An aspartate on a strand of the blue (type 1) copper domain protein from Halomicrobium stood out in the site, engaged by both CDR1 and CDR3 of a nanobody. All structures and binding outcomes here were predicted by computer, not measured.

Target sequence: MLGTGVLGGCLSDSRDRTIAVGPGHRTVFEPEAVTVPSGATITWVLKSDNHNVVPATVPAGSDWEGTPGRPSITYGSGYSYETTFTISGTYDYFCQPHVDAGMTGSVVVE

Starting nanobody: QVQLQESGGGLVQPGGSLRLSCAASGRTDGTILMSWFRQAPGKEREFVATAAAAGGSTFYADSVQGRFTVSRDNAKNTVYLQMNSLKPEDTAVYYCAIIIRRSVGRYDLYWGQGTQVTVSS

Predicted complex (target, then binder):
């Protein structure tokens, strides 16, 4: 069985991940943490209104800026944002309007 | 386990300046965000500014953009808010908040007790 028993996503489709933003109107990123190989594309899909994706801590050399605009710029349900990560390390991010709820997540790039 | 102490609040005239400080102590390893919020009487608490660890990145509410500057001193575990060109609508209790990553996917949020800023002629 090709693809079975393989750890770490040897199939090219498994390297990319989708993160739900605010599913069920909860102030969370789901899953809250993902681990992907270098070169993977991460897609955030908003499931409720008033969210963004803002970097908190990124690896040295990363220029990742998250969703466009200042922290006051938010997006609504159905909005999709994606980026491809190449620099290895841990990317911590947050939703600025919901910092007070601790709405945070991580992408670990191997 | 983590304590936050705000300082620097007070009474100031419109157009004046204040500098707030918030010192974090305790188990602060893994701090990724240091933020300021404010709450005016009868209003919901609102975001003011965040200093993220990522390359010294800073973020501001539209209402304070260009007037307020947030900064961090990581050696002192302290975040500052320089408030210039103050207006009566900036009157509020200002709260410090920090987010600490304890492990991948596990974050803790801590709040200070607040410091009063009053802008009045």
């Amino acid at each position: 069985m090709l693809g079975t028993g393989v750890l770490g996503g040897c199939l090219s489709d498994s390297r990319d991940r989708t993160i739900a933003v605010g599913p069920g109107h909860r102030t969370v990123f789901e899953p809250e943490a993902v681990t992907v190989p270098s070169g993977a594309t991460i897609t955030w899909v908003l499931k409720s209104d008033n969210h963004n994706v803002v970097p908190a801590t990124v690896p040295a050399g990363s220029d990742w800026e998250g969703t466009p605009g200042r922290p006051s710029i938010t997006y609504g349900s159905g909005y999709s944002y994606e980026t491809t990560f190449t620099i290895s390390g841990t990317y911590d991010y947050f939703c600025q309007p919901h910092v007070d709820a601790g709405m945070t997540g991580s992408v670990v790039v191997e | 386990q983590v304590q936050l102490q705000e300082s620097g609040g007070g009474l100031v005239q419109p157009g004046g300046s204040l500098r707030l400080s918030c010192a974090a102590s305790g188990r602060t390893d893994g701090t990724i965000l240091m933020s300021w919020f404010r709450q005016a009487p009868g209003k919901e608490r609102e975001f003011v500014a965040t200093a993220a660890a990522a390359g010294g990145s800073t973020f501001y509410a539209d209402s304070v953009q260009g007037r307020f500057t947030v900064s961090r001193d990581n050696a002192k575990n302290t975040v500052y808010l320089q408030m210039n060109s103050l207006k009566p609508e900036d009157t509020a209790v200002y709260y410090c908040a920090i987010i600490i990553r304890r492990s991948v996917g596990r974050y803790d949020l801590y709040w200070g007790q607040g410091t009063q800023v009053t802008v009045s002629s």

Numbering runs sequentially along each chain, and residues belong to the binder unless marked as the target's. That aspartate, target D92, met I32, R101 and Y107. CDR2 lay against target A56, while F37, L109 and W111 rested on a helix at target D100. Each set of mutations was made on the best design so far, the working design.

The first design combined L33I, S35E and A52V. L33 had touched target A56 and F94, S35 had grazed target V99, and A52 had rested on target A56. Predicted binding deteriorated. The nanobody shifted its pose, with I33 and V52 reaching target P71 and E35 hydrogen-bonding to target Q96. Leaving target A56 may have cost more than these contacts returned.

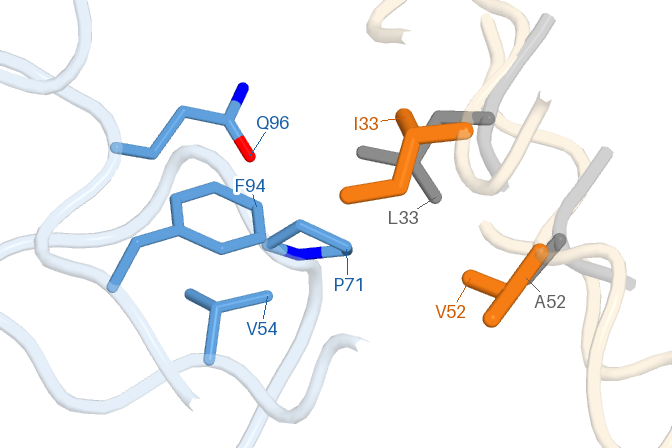
L33I and A52V near target P71, F94 and Q96, with the old binder laid onto the new pose, old side chains gray, new ones orange and target residues blue. Each close-up shows one of several predicted models, with close polar atoms joined by dashes; only those that persist from model to model count as bonds in the text.

R101L, G105N and Y107V came next. R101 had formed a salt bridge with target D92, G105 had skimmed target E32, A33 and S106, and Y107 had hydrogen-bonded to target D92, G105 and S106. Once these mutations were made, the modelled interaction was severely undermined. No reliable pose emerged, plausibly because leucine and valine offer an aspartate no polar partner.

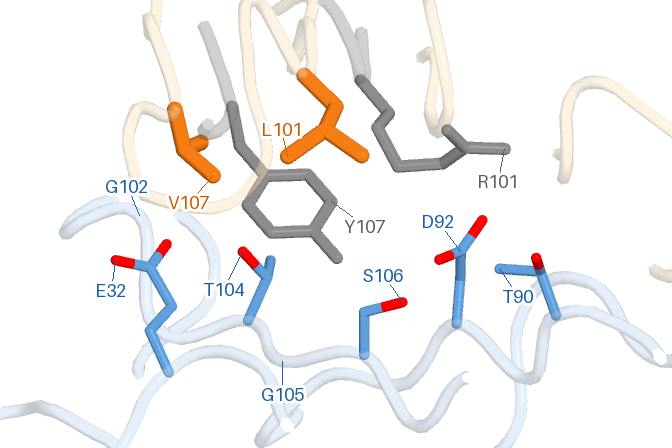
Y107V and R101L with target D92, T104 and S106.

A53P, I99V and G105Y altered a backbone partner of target A56, a contact with target T104 and the glycine near target E32. Together they hurt predicted binding badly, leaving no dependable pose. Proline lacks an amide hydrogen and might have disrupted the backbone pairing, though its effect was not isolated.

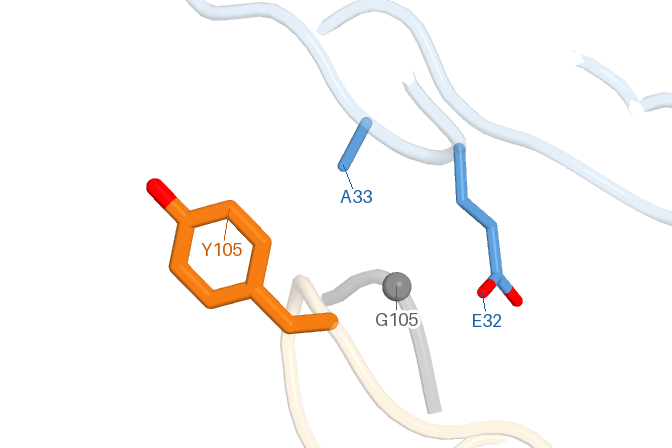
G105Y beside target E32 and A33.

L109P replaced a leucine lying against target D100. Computed binding deteriorated. The proline made no lasting contact, and I99 lost its hold on target T104, suggesting that the change also disturbed the base of CDR3.

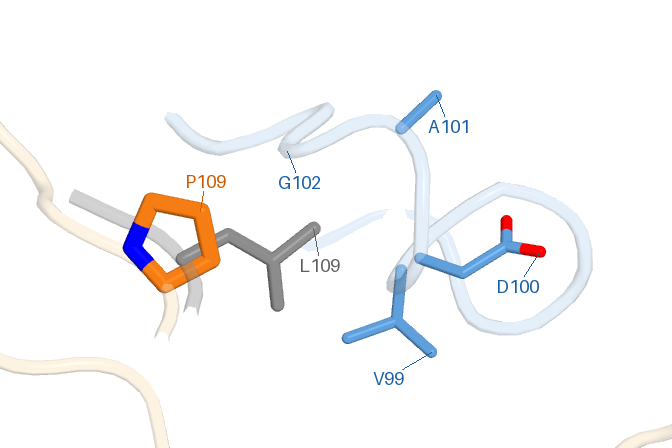
L109P near target V99, D100, A101 and G102.

S57R and G105P changed a serine with no stable contact and the glycine that skimmed target E32 and A33. With both made, the predicted interaction was strengthened, and this became the working design. P105 settled against target E32 and A33, R57 brushed target P55, W64 and E65, and V104 gained target S106. Proline may have steadied the loop, but either mutation could have supplied the gain.

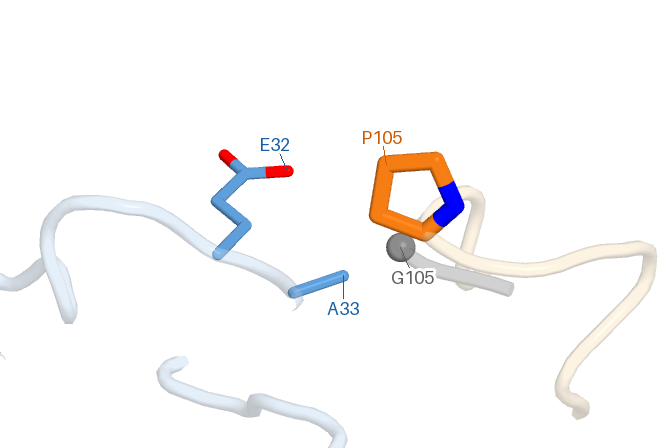
G105P beside target E32 and A33.

L33P and A52P replaced two residues touching target A56, with L33 now also meeting target F94 and V99. The pair greatly hurt predicted binding, and the nanobody could not be placed with confidence. Prolines here probably distorted the backbone as well as removing the leucine's hydrophobic contacts.

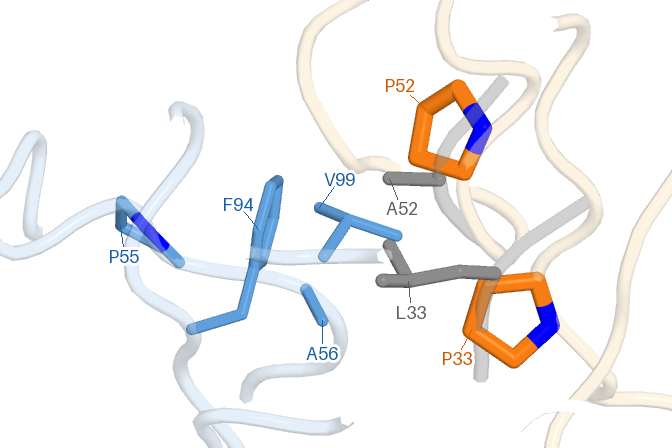
L33P and A52P laid onto the earlier pose, near target A56, F94 and V99.

L109P was then tried on the updated working design, where the leucine still lay on target D100. Modelled binding deteriorated sharply. Again proline found no steady partner, consistent with a need for leucine's reach or its freer backbone.

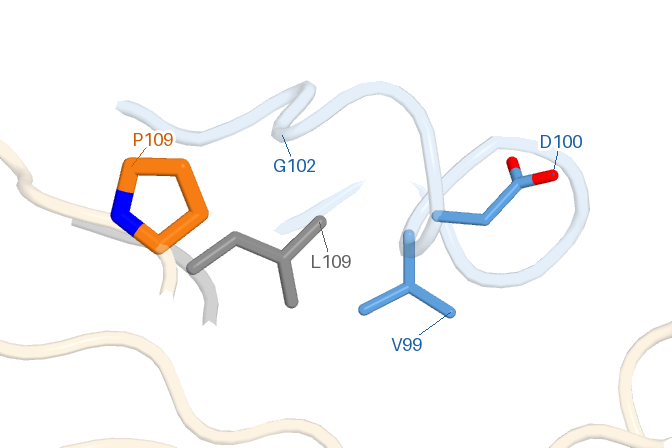
L109P with target V99, D100 and G102.

A53L enlarged an alanine that by now only grazed target A56 and T57. Once it was made, the computed interaction was strengthened, and the mutation was carried forward. L53 restored the backbone hydrogen bond to target A56, and T50 met target F94, although L33 left target A56. Since the bond involved the main chain, leucine probably helped indirectly, by positioning CDR2.

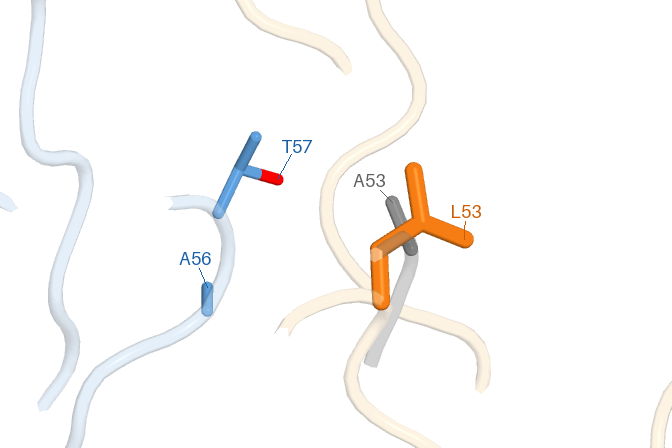
A53L beside target A56 and T57.

R101N removed the arginine that leaned on target T90 and paired with target D92. This alone hurt predicted binding severely. N101 still hydrogen-bonded to target D92, while P105 slipped off target A33. A short, neutral amide was apparently no substitute for a long, positively charged side chain.

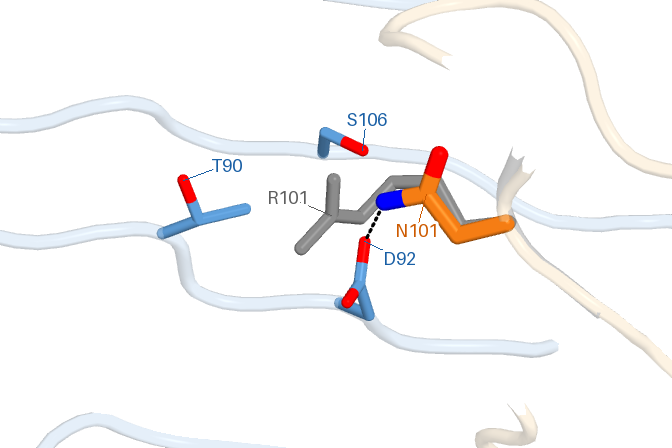
R101N with target T90, D92 and S106.

I32N, L53I and R57K changed residues that had touched target A56 and D92, bonded to the backbone of target A56, and rested on target E65, respectively. Predicted binding deteriorated greatly, with no trustworthy pose. Added polarity at position 32 or branching close to the backbone at 53 could have been responsible.

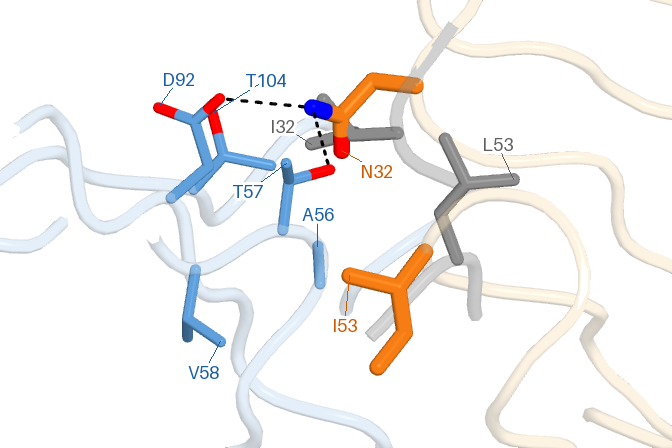
I32N and L53I near target A56, T57 and D92.

M34S, P105G and Y107H involved a methionine without steady target contact, the proline on target E32 and A33, and the tyrosine bonded to target D92, G105 and S106. The modelled interaction was preserved at about the working design's level, and the mutations were not kept. Glycine made only glancing contact, but H107 hydrogen-bonded to target D92, T104 and S106, seemingly covering much of tyrosine's role.

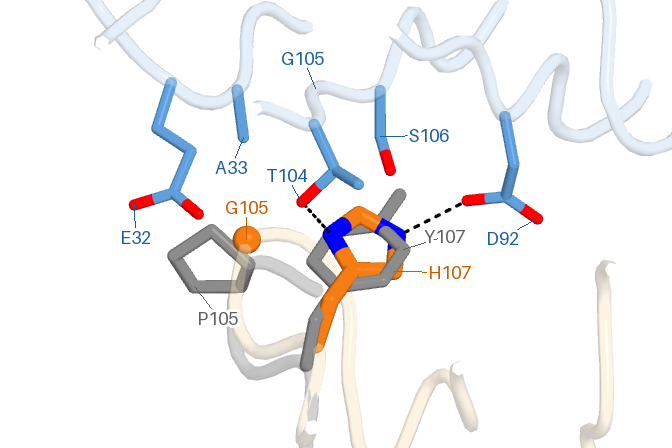
Y107H and P105G with target E32, A33, D92 and S106.

Y107K alone replaced the same tyrosine, which also lay across target T104. It neither helped nor hurt predicted binding and was set aside. Lysine formed a salt bridge with target D92 and kept the bonds to target G105 and S106, while V104 lost target S106. The new charge may have balanced the lost packing.

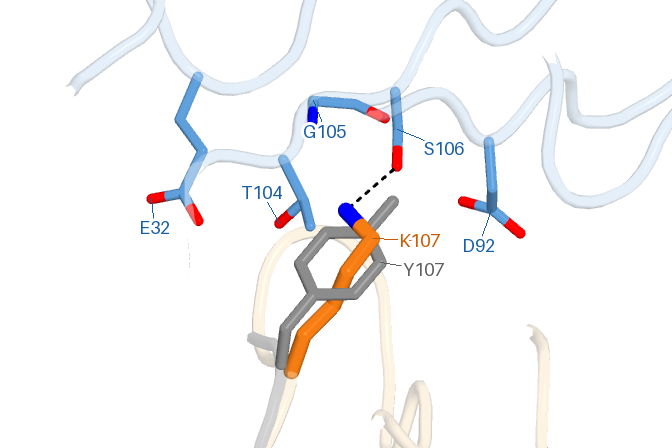
Y107K with target D92, T104, G105 and S106.

S35N and R101S altered the serine grazing target V99 and the arginine paired with target D92. Computed binding deteriorated steeply. N35 remained marginal, S101 made no stable contact, and Y107 lost packing against target D92 and G105. As with R101N, the missing salt bridge was the likely cause.

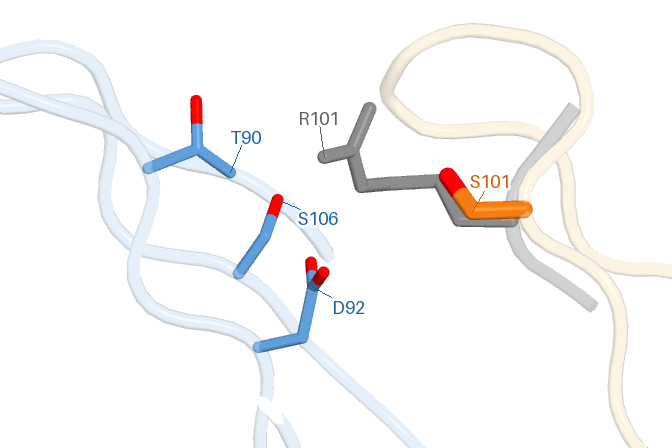
R101S near target T90, D92 and S106.

L33I, Y107Q and L109Y changed residues touching target F94, D92 and D100, respectively. Once they were made, the predicted interaction was heavily undermined. I33 added target A56 and V99, but Q107 bonded to target G102 and T104, and Y109 moved to target G102. Giving up their contacts with the aspartates may have outweighed the additions.

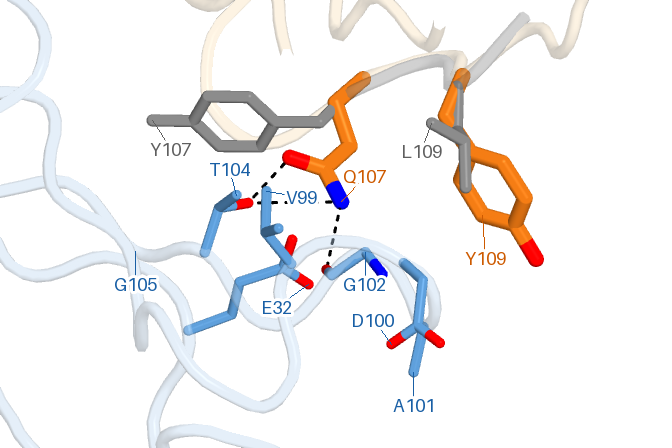
Y107Q and L109Y with target D100, G102 and T104.

A52R, Y107H and L109R replaced an alanine now just brushing target P55, A56 and F94, the tyrosine on target D92 and the leucine on target D100. The combination hurt modelled binding badly. H107 bonded as before, R109 reached the backbone of target D100, and R52 pressed on target P55 and A56. However, L53 and A54 lost their backbone bonds to target A56, so the bulky R52 may have pried CDR2 away.

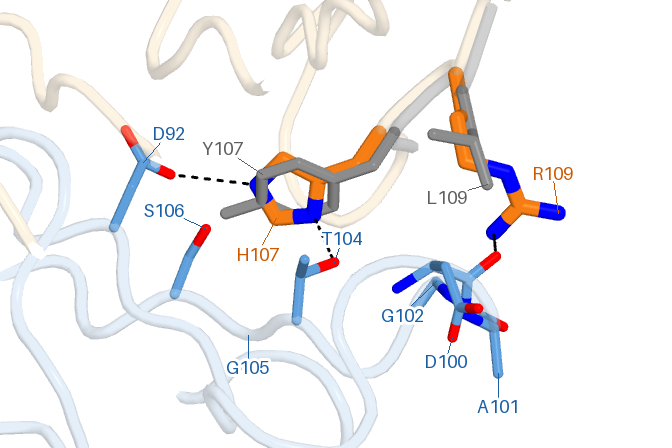
Y107H and L109R near target D92, D100 and T104.

L53M exchanged the leucine whose backbone paired with target A56. Predicted binding remained comparable, and leucine stayed. Methionine kept the same bond, suggesting that either side chain could position the loop.

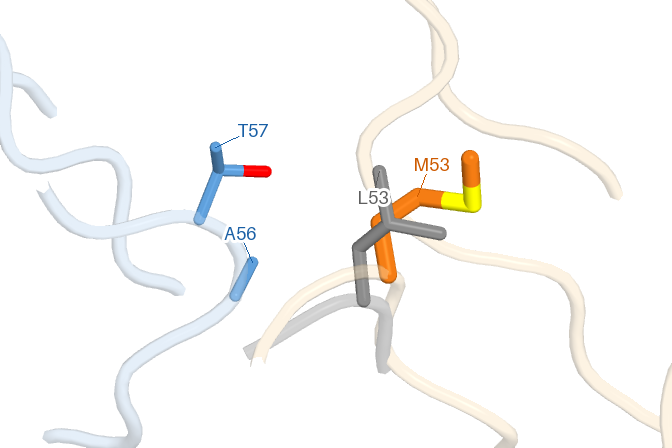
L53M beside target A56 and T57.

A52V and Y107K changed the alanine loosely facing target A56 and F94 and the tyrosine on target D92. With both made, the computed interaction was essentially preserved, and the working design stood. V52 fitted against target A56 and F94, and K107 formed its salt bridge, but L53 lost its backbone bond and F59 left target Q96. Gains and losses appeared to cancel.

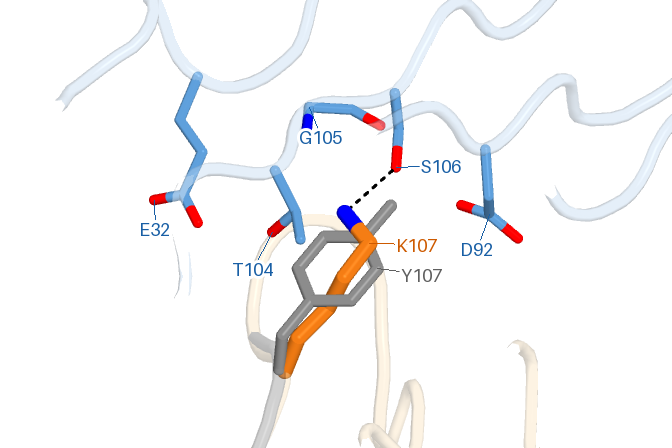
Y107K among target E32, D92, T104 and S106.

A52V and Y107K were then joined by G55R, at a glycine with no steady target contact. The trio helped predicted binding and entered the working design. R55 hydrogen-bonded to the backbone of target S62 and lay against target D63, while L53 kept its backbone bond. Because the pair alone had been neutral, the gain pointed to G55R in this background, probably because arginine could reach that acidic loop.

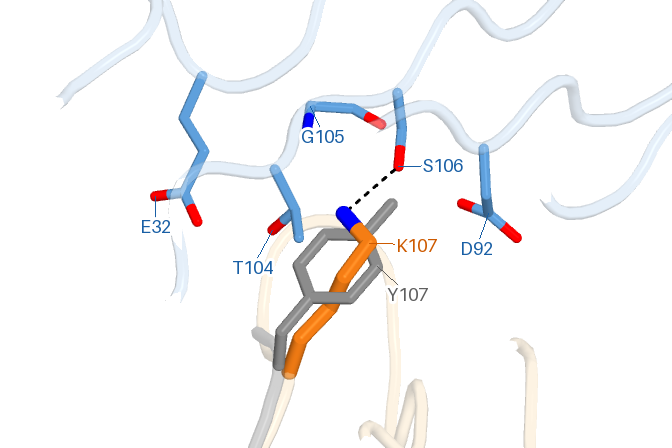
Y107K facing target D92, G105 and S106.

R101S and K107S replaced both residues that formed salt bridges with target D92. Predicted binding deteriorated drastically. S101 only grazed target D92, S107 scarcely reached target T104, and I32 also left the aspartate. Serine presumably lacked both the length and the charge for this site.

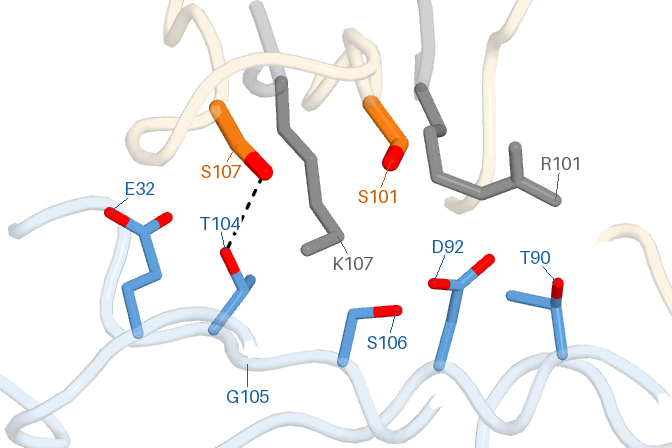
K107S and R101S with target T90, D92 and T104.

The best design overall carried A52V, A53L, G55R, S57R, G105P and Y107K, and was predicted to bind far better than the starting nanobody.

Final sequence: QVQLQESGGGLVQPGGSLRLSCAASGRTDGTILMSWFRQAPGKEREFVATAVLARGRTFYADSVQGRFTVSRDNAKNTVYLQMNSLKPEDTAVYYCAIIIRRSVPRKDLYWGQGTQVTVSS

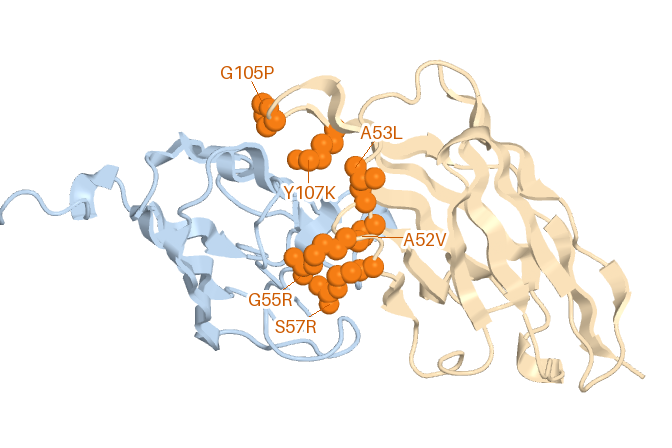
The final complex, with the target pale blue, the binder pale orange and the mutated side chains as orange spheres.

The predictions favored arginine at binder position 101 to pair with target D92, supported at 107 by a hydrogen-bond donor that reached the same aspartate: lysine, tyrosine or histidine. In CDR2 they favored backbone pairing with target A56, with alanine or valine at 52 and leucine or methionine at 53, plus arginine at 55 reaching target S62 and D63. R57 and P105 helped as a pair, although one design without that proline fared comparably.

Hydrophobic side chains completed the modelled interface: L33 and F59 on target F94, and F37, L109 and W111 on the helix at target D100. The predictions disfavored neutral replacements for R101 and proline at 109, along with combinations that put proline at 33, 52 or 53, or arginine at 52.